Client: A lone helical tyrosine stands out among the strands and loops of this site on a GRAM domain-containing protein from teleost fish. My binder is a nanobody, and both chains are numbered sequentially, without an antibody scheme.

Target: MALNRNHSQNGGVLINNGESVLRECKNVELSFTDFTSKTDLLKGTKKGSVYLTPYRMLFVSTNARDGLGSFMFPYYLMN

Starting nanobody: QVQLVESGGRLVQTGGSLRLSCAASGDISSIAVMGWFRQAPGKEREFVAAITSSGIIQYYADSVAGRFTISRDNAKNTVALQMNSLKPEDTAIYYCAAVALGYYDIVNLYWGQGTQVTVSS

The two are predicted to dock like this:
């Protein structure tokens, strides 16, 4: 997982050159459960868009004031 | 090589509750995300909810947030959609979906056959 690495200052998604977006879902709320000790960035509900790529699922917040501007979930588990 | 089977769709009254279930079989170790889409007559298929394989990260369409809850039983590789405060506009065929990792880093999107939910006024 990666926090705040996949959004531009203008709110666009940042992905690798040549990485395709297989599906975009707008008007999505992201939430996390059982995160009691991590960070306040993950608390509450975030509104934005989800992008499905061949490697990962990306969330980009539509609220410029969210502390979590983007969230990346890799399909391959990287411990 | 992933099979998805939905269950639980039925007729309910406005304000009612309903729980859908989706069981995955086949190459279940390849599944990274499971979720639900729905399609009403004459409309495009729309996103409803999704949950990651860990069960910790959930996504909801704005139209269902606060009313629907997605959950995952890791031991049985099933997901459920608890639908509360149902409205006539929730009437649709609900499809289970899975994002699965294929050979050569190809990501596959699998669909179930769908289960009908009808909310009467």
């Amino acid at each position: 997982m990666a926090l705040n690495r996949n959004h531009s200052q203008n709110g666009g998604v940042l992905i690798n050159n040549g990485e395709s977006v297989l599906r975009e879902c707008k008007n999505v709320e992201l939430s996390f459960t059982d995160f009691t000790s991590k960070t306040d960035l993950l608390k509450g509900t975030k509104k934005g868009s989800v992008y499905l790529t061949p490697y990962r699922m990306l969330f980009v917040s539509t609220n410029a004031r969210d502390g979590l501007g983007s969230f990346m979930f890799p399909y391959y588990l990287m411990n | 090589q992933v099979q998805l089977v939905e269950s639980g769709g039925r007729l309910v009254q406005t304000g009612g509750s309903l729980r859908l279930s989706c069981a995955a079989s086949g190459d279940i170790s390849s599944i990274a995300v499971m979720g639900w889409f729905r399609q009403a007559p004459g409309k495009e298929r729309e996103f409803v909810a999704a949950i990651t394989s860990s069960g910790i990260i959930q996504y909801y369409a704005d139209s269902v947030a606060g009313r629907f809850t997605i959950s995952r039983d890791n031991a049985k590789n099933t997901v459920a959609l608890q639908m509360n405060s149902l409205k006539p506009e929730d009437t649709a065929i609900y499809y289970c979906a899975a994002v699965a990792l294929g050979y050569y880093d190809i990501v596959n999107l699998y669909w179930g056959q769908g289960t009908q939910v009808t909310v009467s006024s």

How do they meet?

Consultant: Every structure and binding verdict here comes from computation rather than experiment. The binder's CDR2 and adjoining framework pair backbone to backbone with target N27, E29, S31 and T33, while CDR1 and CDR3 rest against that tyrosine, target Y75.

Client: Does T52L with I106P favour binding or disfavour it?

Consultant: Favours it, by prediction, so this variant becomes the incumbent, our best so far. In CDR2, leucine keeps threonine's contact with target F73 and adds M78, plausibly suiting that greasy patch better. In CDR3, proline meets target P54 and Y55, where isoleucine has no lasting partner. Neither edit can take sole credit.

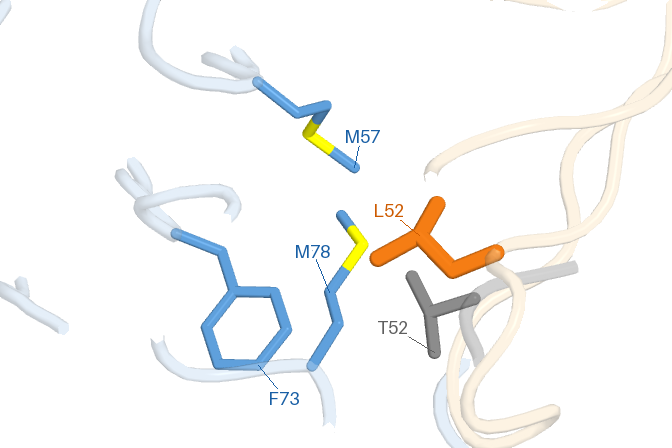
T52L beside target M57, F73 and M78, with the old side chain gray, the new orange and target residues blue. The close-ups each come from a single predicted structure, whose polar contacts are dashed; some don't hold up in repeat predictions, and the text doesn't count them.

Client: Suppose someone swaps in L52F and S53R. Is that an upgrade?

Consultant: No, a large predicted downgrade. Binder L52 lies against target F73 and M78, and binder S53 grazes M78, but the variant has no reliable placement. Crowding is possible, from either edit or both.

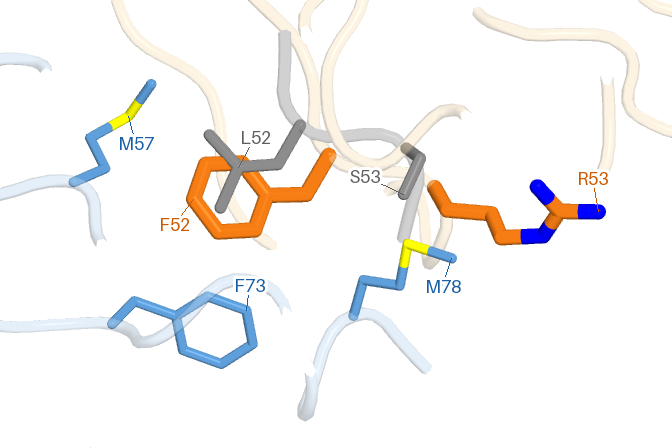
L52F and S53R with target M57, F73 and M78.

Client: Rate I56R as a modification to binding.

Consultant: Very harmful, most likely. This CDR2 residue keeps its backbone hydrogen bond to target T33 and its contact with F35, but trades F73 for D34. Binder I57 also loses target L30 and M57, suggesting that the long, charged side chain disturbs nearby packing.

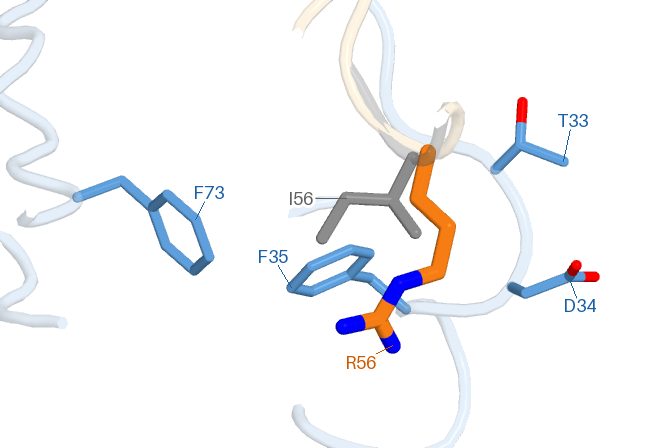
I56R with target T33, D34, F35 and F73.

Client: Is Q58L an upgrade over the incumbent?

Consultant: No, it's a steep computed downgrade, with no dependable pose. In CDR2, Q58 pairs with the backbone of target S31 and also hydrogen-bonds to S31 and T33. Leucine's side chain cannot make such bonds, which may explain the loss.

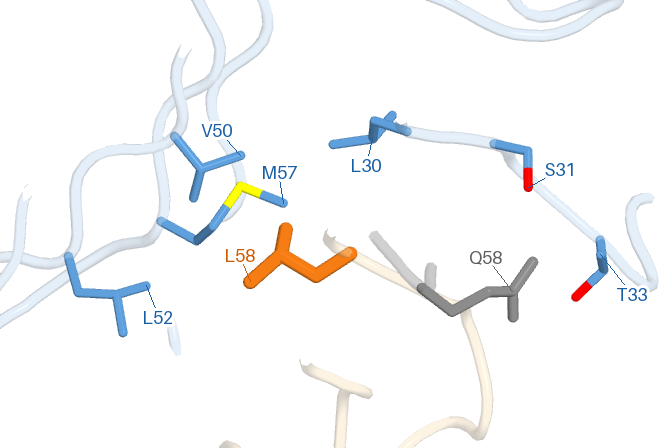
Q58L laid onto the incumbent's pose, with target L30, S31, T33 and V50.

Client: Classify the effect of I56M on affinity: enhancing, neutral or detrimental?

Consultant: Strongly detrimental, as modelled. Like arginine, methionine holds target T33 and F35 and trades F73 for D34, while binder I57 loses target L30 and M57. Methionine is uncharged, so length looks like the shared problem.

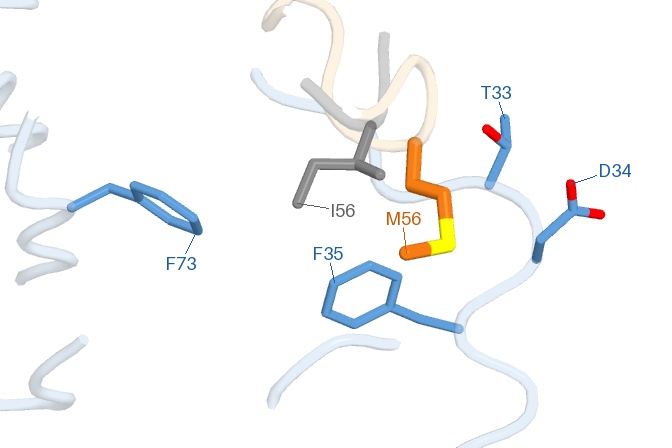
I56M with target T33, D34, F35 and F73.

Client: Does V99Y favour binding or disfavour it?

Consultant: Favours it in the predictions, and the edit is carried forward. Valine at this CDR3 position only brushes target L52 and Y75, whereas tyrosine settles against target L52. The larger ring probably spans a gap to that hydrophobic side chain.

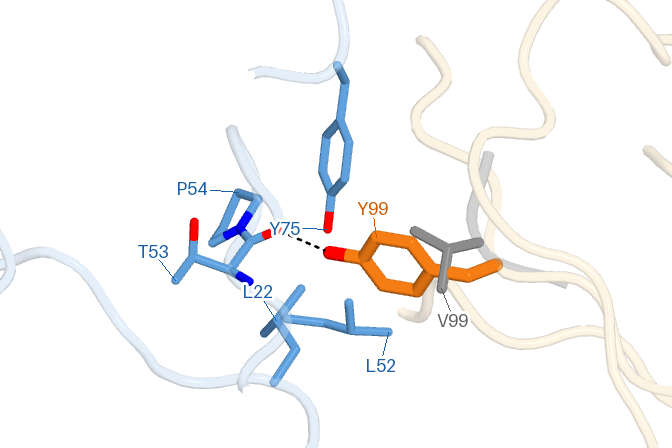
V99Y with target L22, L52, P54 and Y75.

Client: Suppose I56G goes in. Is that an upgrade?

Consultant: Yes, a predicted upgrade, and the new incumbent. Glycine keeps the backbone bond to target T33 and gives up F73, while binder I57 gains target F35 and F73 but loses L30. Removing the side chain may let its neighbour nestle among those aromatic rings.

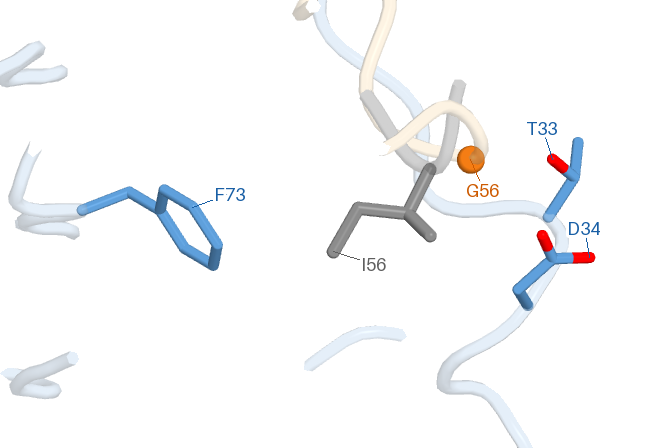
I56G with target T33, D34 and F73.

Client: How would you rate A32F?

Consultant: Very harmful to binding, most likely. This CDR1 alanine sits against target Y75, and with phenylalanine no convincing complex emerges. A space that suits a methyl group may be too tight for a ring.

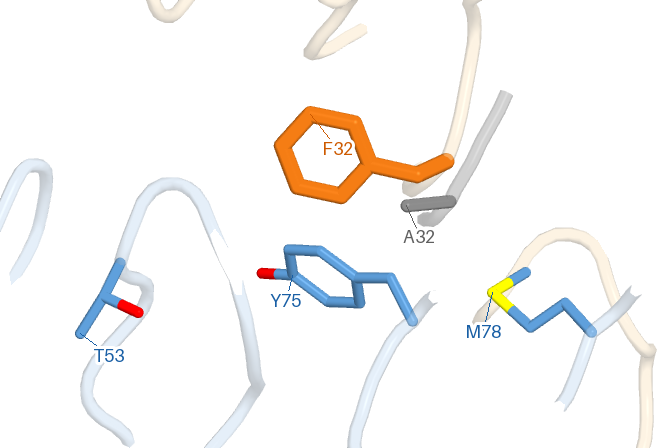
A32F with target T53, Y75 and M78.

Client: Is Y103P an upgrade over the incumbent?

Consultant: No, it's a sideways move by prediction, and is not kept. Neither residue at this CDR3 position steadily touches the target. Binder F37 picks up target R23, to no evident benefit.

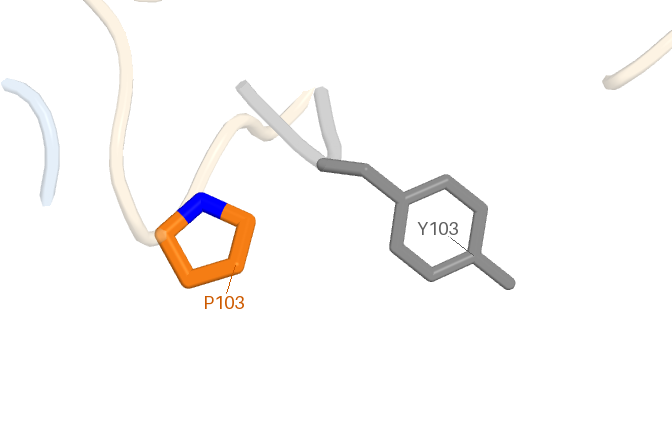
Y103P, with no target residue near enough to draw.

Client: Classify A100P together with Y103P for affinity.

Consultant: Neutral, as computed, so the incumbent stays. Binder position 100 has no stable contact either way, and P103 merely skims target P54. Prolines can stiffen a loop, but any stiffening of CDR3 brings no apparent reward.

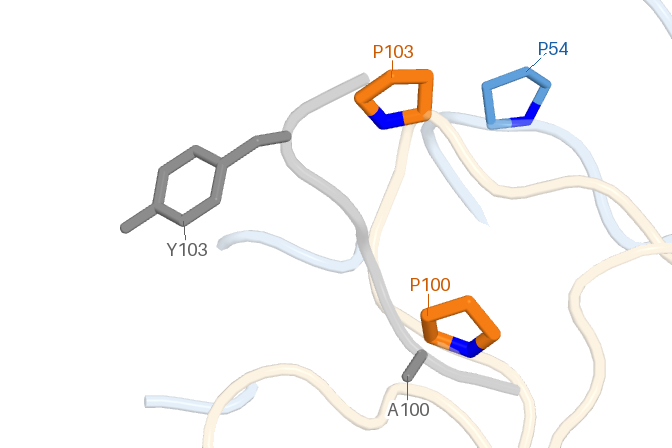
A100P and Y103P with target P54.

Client: Does L101K favour binding or disfavour it?

Consultant: Neither, the predictions suggest, and leucine stays. Lysine preserves this CDR3 position's contact with target Y75 and adds a hydrogen bond to its backbone. The cost of drawing a charged group out of water may cancel that gain.

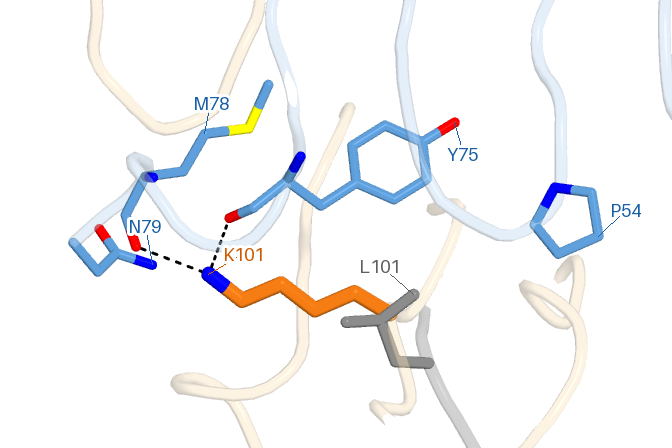
L101K with target P54, Y75, M78 and N79.

Client: Suppose someone swaps in Y104K. Is that an upgrade?

Consultant: No, more of a wash in the modelling, and it is not adopted. Neither tyrosine nor lysine has a consistent target partner at this CDR3 position, which probably explains why such different chemistry is tolerated.

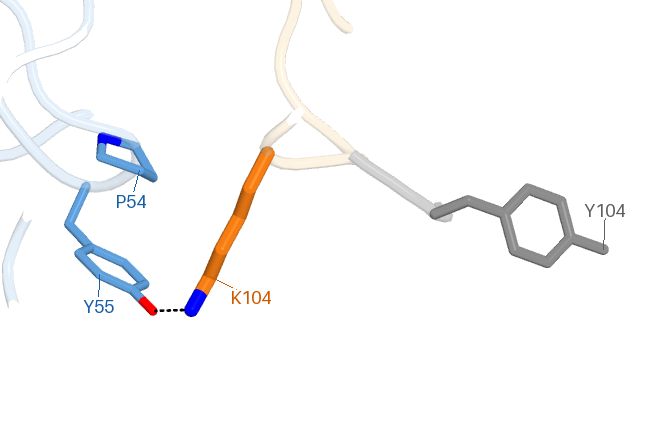
Y104K with target P54 and Y55.

Client: Rate S53E combined with Y59H.

Consultant: Severely harmful, by prediction. In the incumbent, CDR2's S53 touches target M78, and Y59 covers target C25, V28, L30 and V50. The variant docks differently, with histidine against target Y75 and glutamate just reaching target E29 through F32. Losing the tyrosine's packing is a plausible cause, but the two edits cannot be separated.

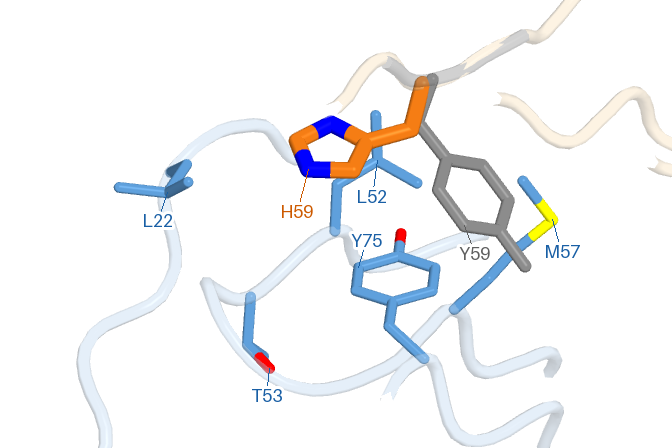
Y59H, with the incumbent laid onto the variant's pose, near target L22, L52, M57 and Y75.

Client: Is P106I an upgrade over the incumbent?

Consultant: No, it's a major predicted downgrade. Binder P106 has no steady contact in the incumbent, yet restoring isoleucine changes the pose, leaving it faintly touching target L3. The contacts don't explain this, though proline may help shape CDR3.

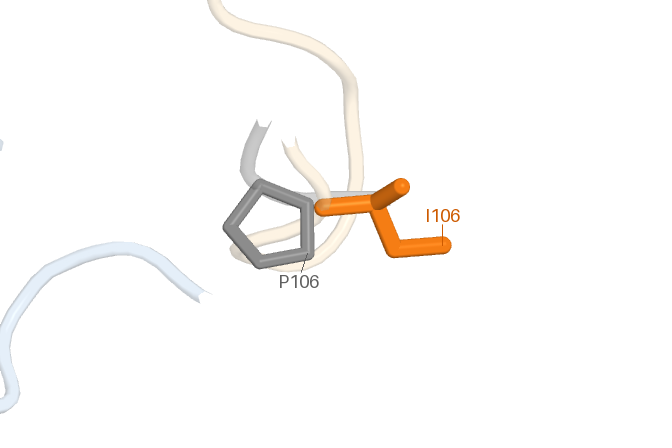
P106I, with the incumbent laid onto the variant's pose and no target residue near enough to draw.

Client: Classify the binder edit L52M: enhancing, neutral or detrimental?

Consultant: Neutral for expected affinity, so leucine remains. Both side chains touch target M57 and F73, and methionine exchanges M78 for Y75. The patch seems to accept either medium-sized hydrophobic residue.

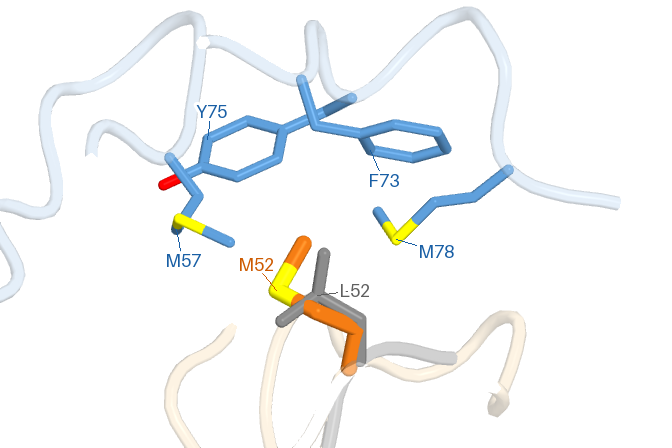
L52M with target M57, F73, Y75 and M78.

Client: Does Y99H with P106V favour binding or disfavour it?

Consultant: Neither, it seems from the predictions, and the incumbent stands. Histidine meets target R23 and L52 just as tyrosine does. Valine, like proline, lacks a steady partner, while binder D105 gains a hydrogen bond to target Y55. Proline therefore looks replaceable, at least in this pairing.

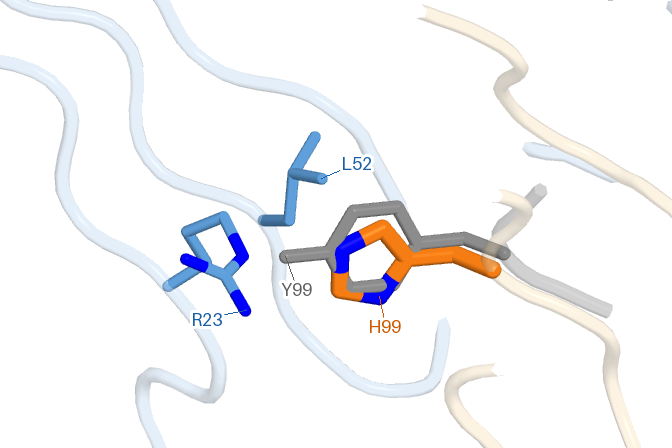
Y99H with target R23 and L52.

Client: Suppose Y59R goes in. Is that an upgrade?

Consultant: No, a large computed downgrade, with no trustworthy docking. The tyrosine lies over target C25, V28, L30 and V50, a nonpolar surface that probably suits a ring much better than a charged side chain.

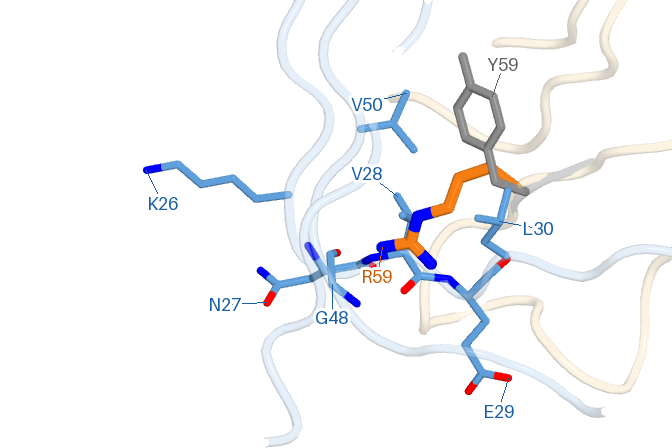
Y59R laid onto the incumbent's pose, with target V28, E29, L30 and V50.

Client: Which design comes out best overall?

Consultant: The one carrying T52L, I56G, V99Y and I106P. It is predicted to bind far better than the start, with a confidently modelled interface.

Final nanobody: QVQLVESGGRLVQTGGSLRLSCAASGDISSIAVMGWFRQAPGKEREFVAAILSSGGIQYYADSVAGRFTISRDNAKNTVALQMNSLKPEDTAIYYCAAYALGYYDPVNLYWGQGTQVTVSS

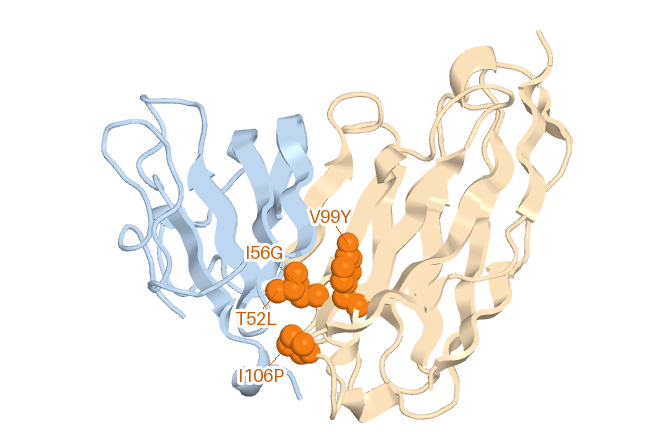
The final complex, target pale blue and binder pale orange, with side chains that differ from the start as orange spheres.

Client: What does this target want from a binder?

Consultant: The predictions favour backbone pairing from binder positions 56, 58, 60 and 62 to target T33, S31, E29 and N27, flanked by hydrophobic packing. In CDR2 they favour leucine or methionine at 52 against target M57 and F73, and glycine at 56, apparently making room for binder I57 among the target's phenylalanines. Position 58 does better with hydrogen-bonding glutamine, and 59 with tyrosine over the nonpolar strand surface.

Elsewhere on the binder, they favour small alanine at 32 against target Y75, a ring at 99 against target L52, and proline over isoleucine at 106. The edits at binder 100, 101, 103 and 104 make little difference. They disfavour long side chains at 56, phenylalanine at 32, leucine at 58, arginine at 59, and the pairs L52F with S53R and S53E with Y59H.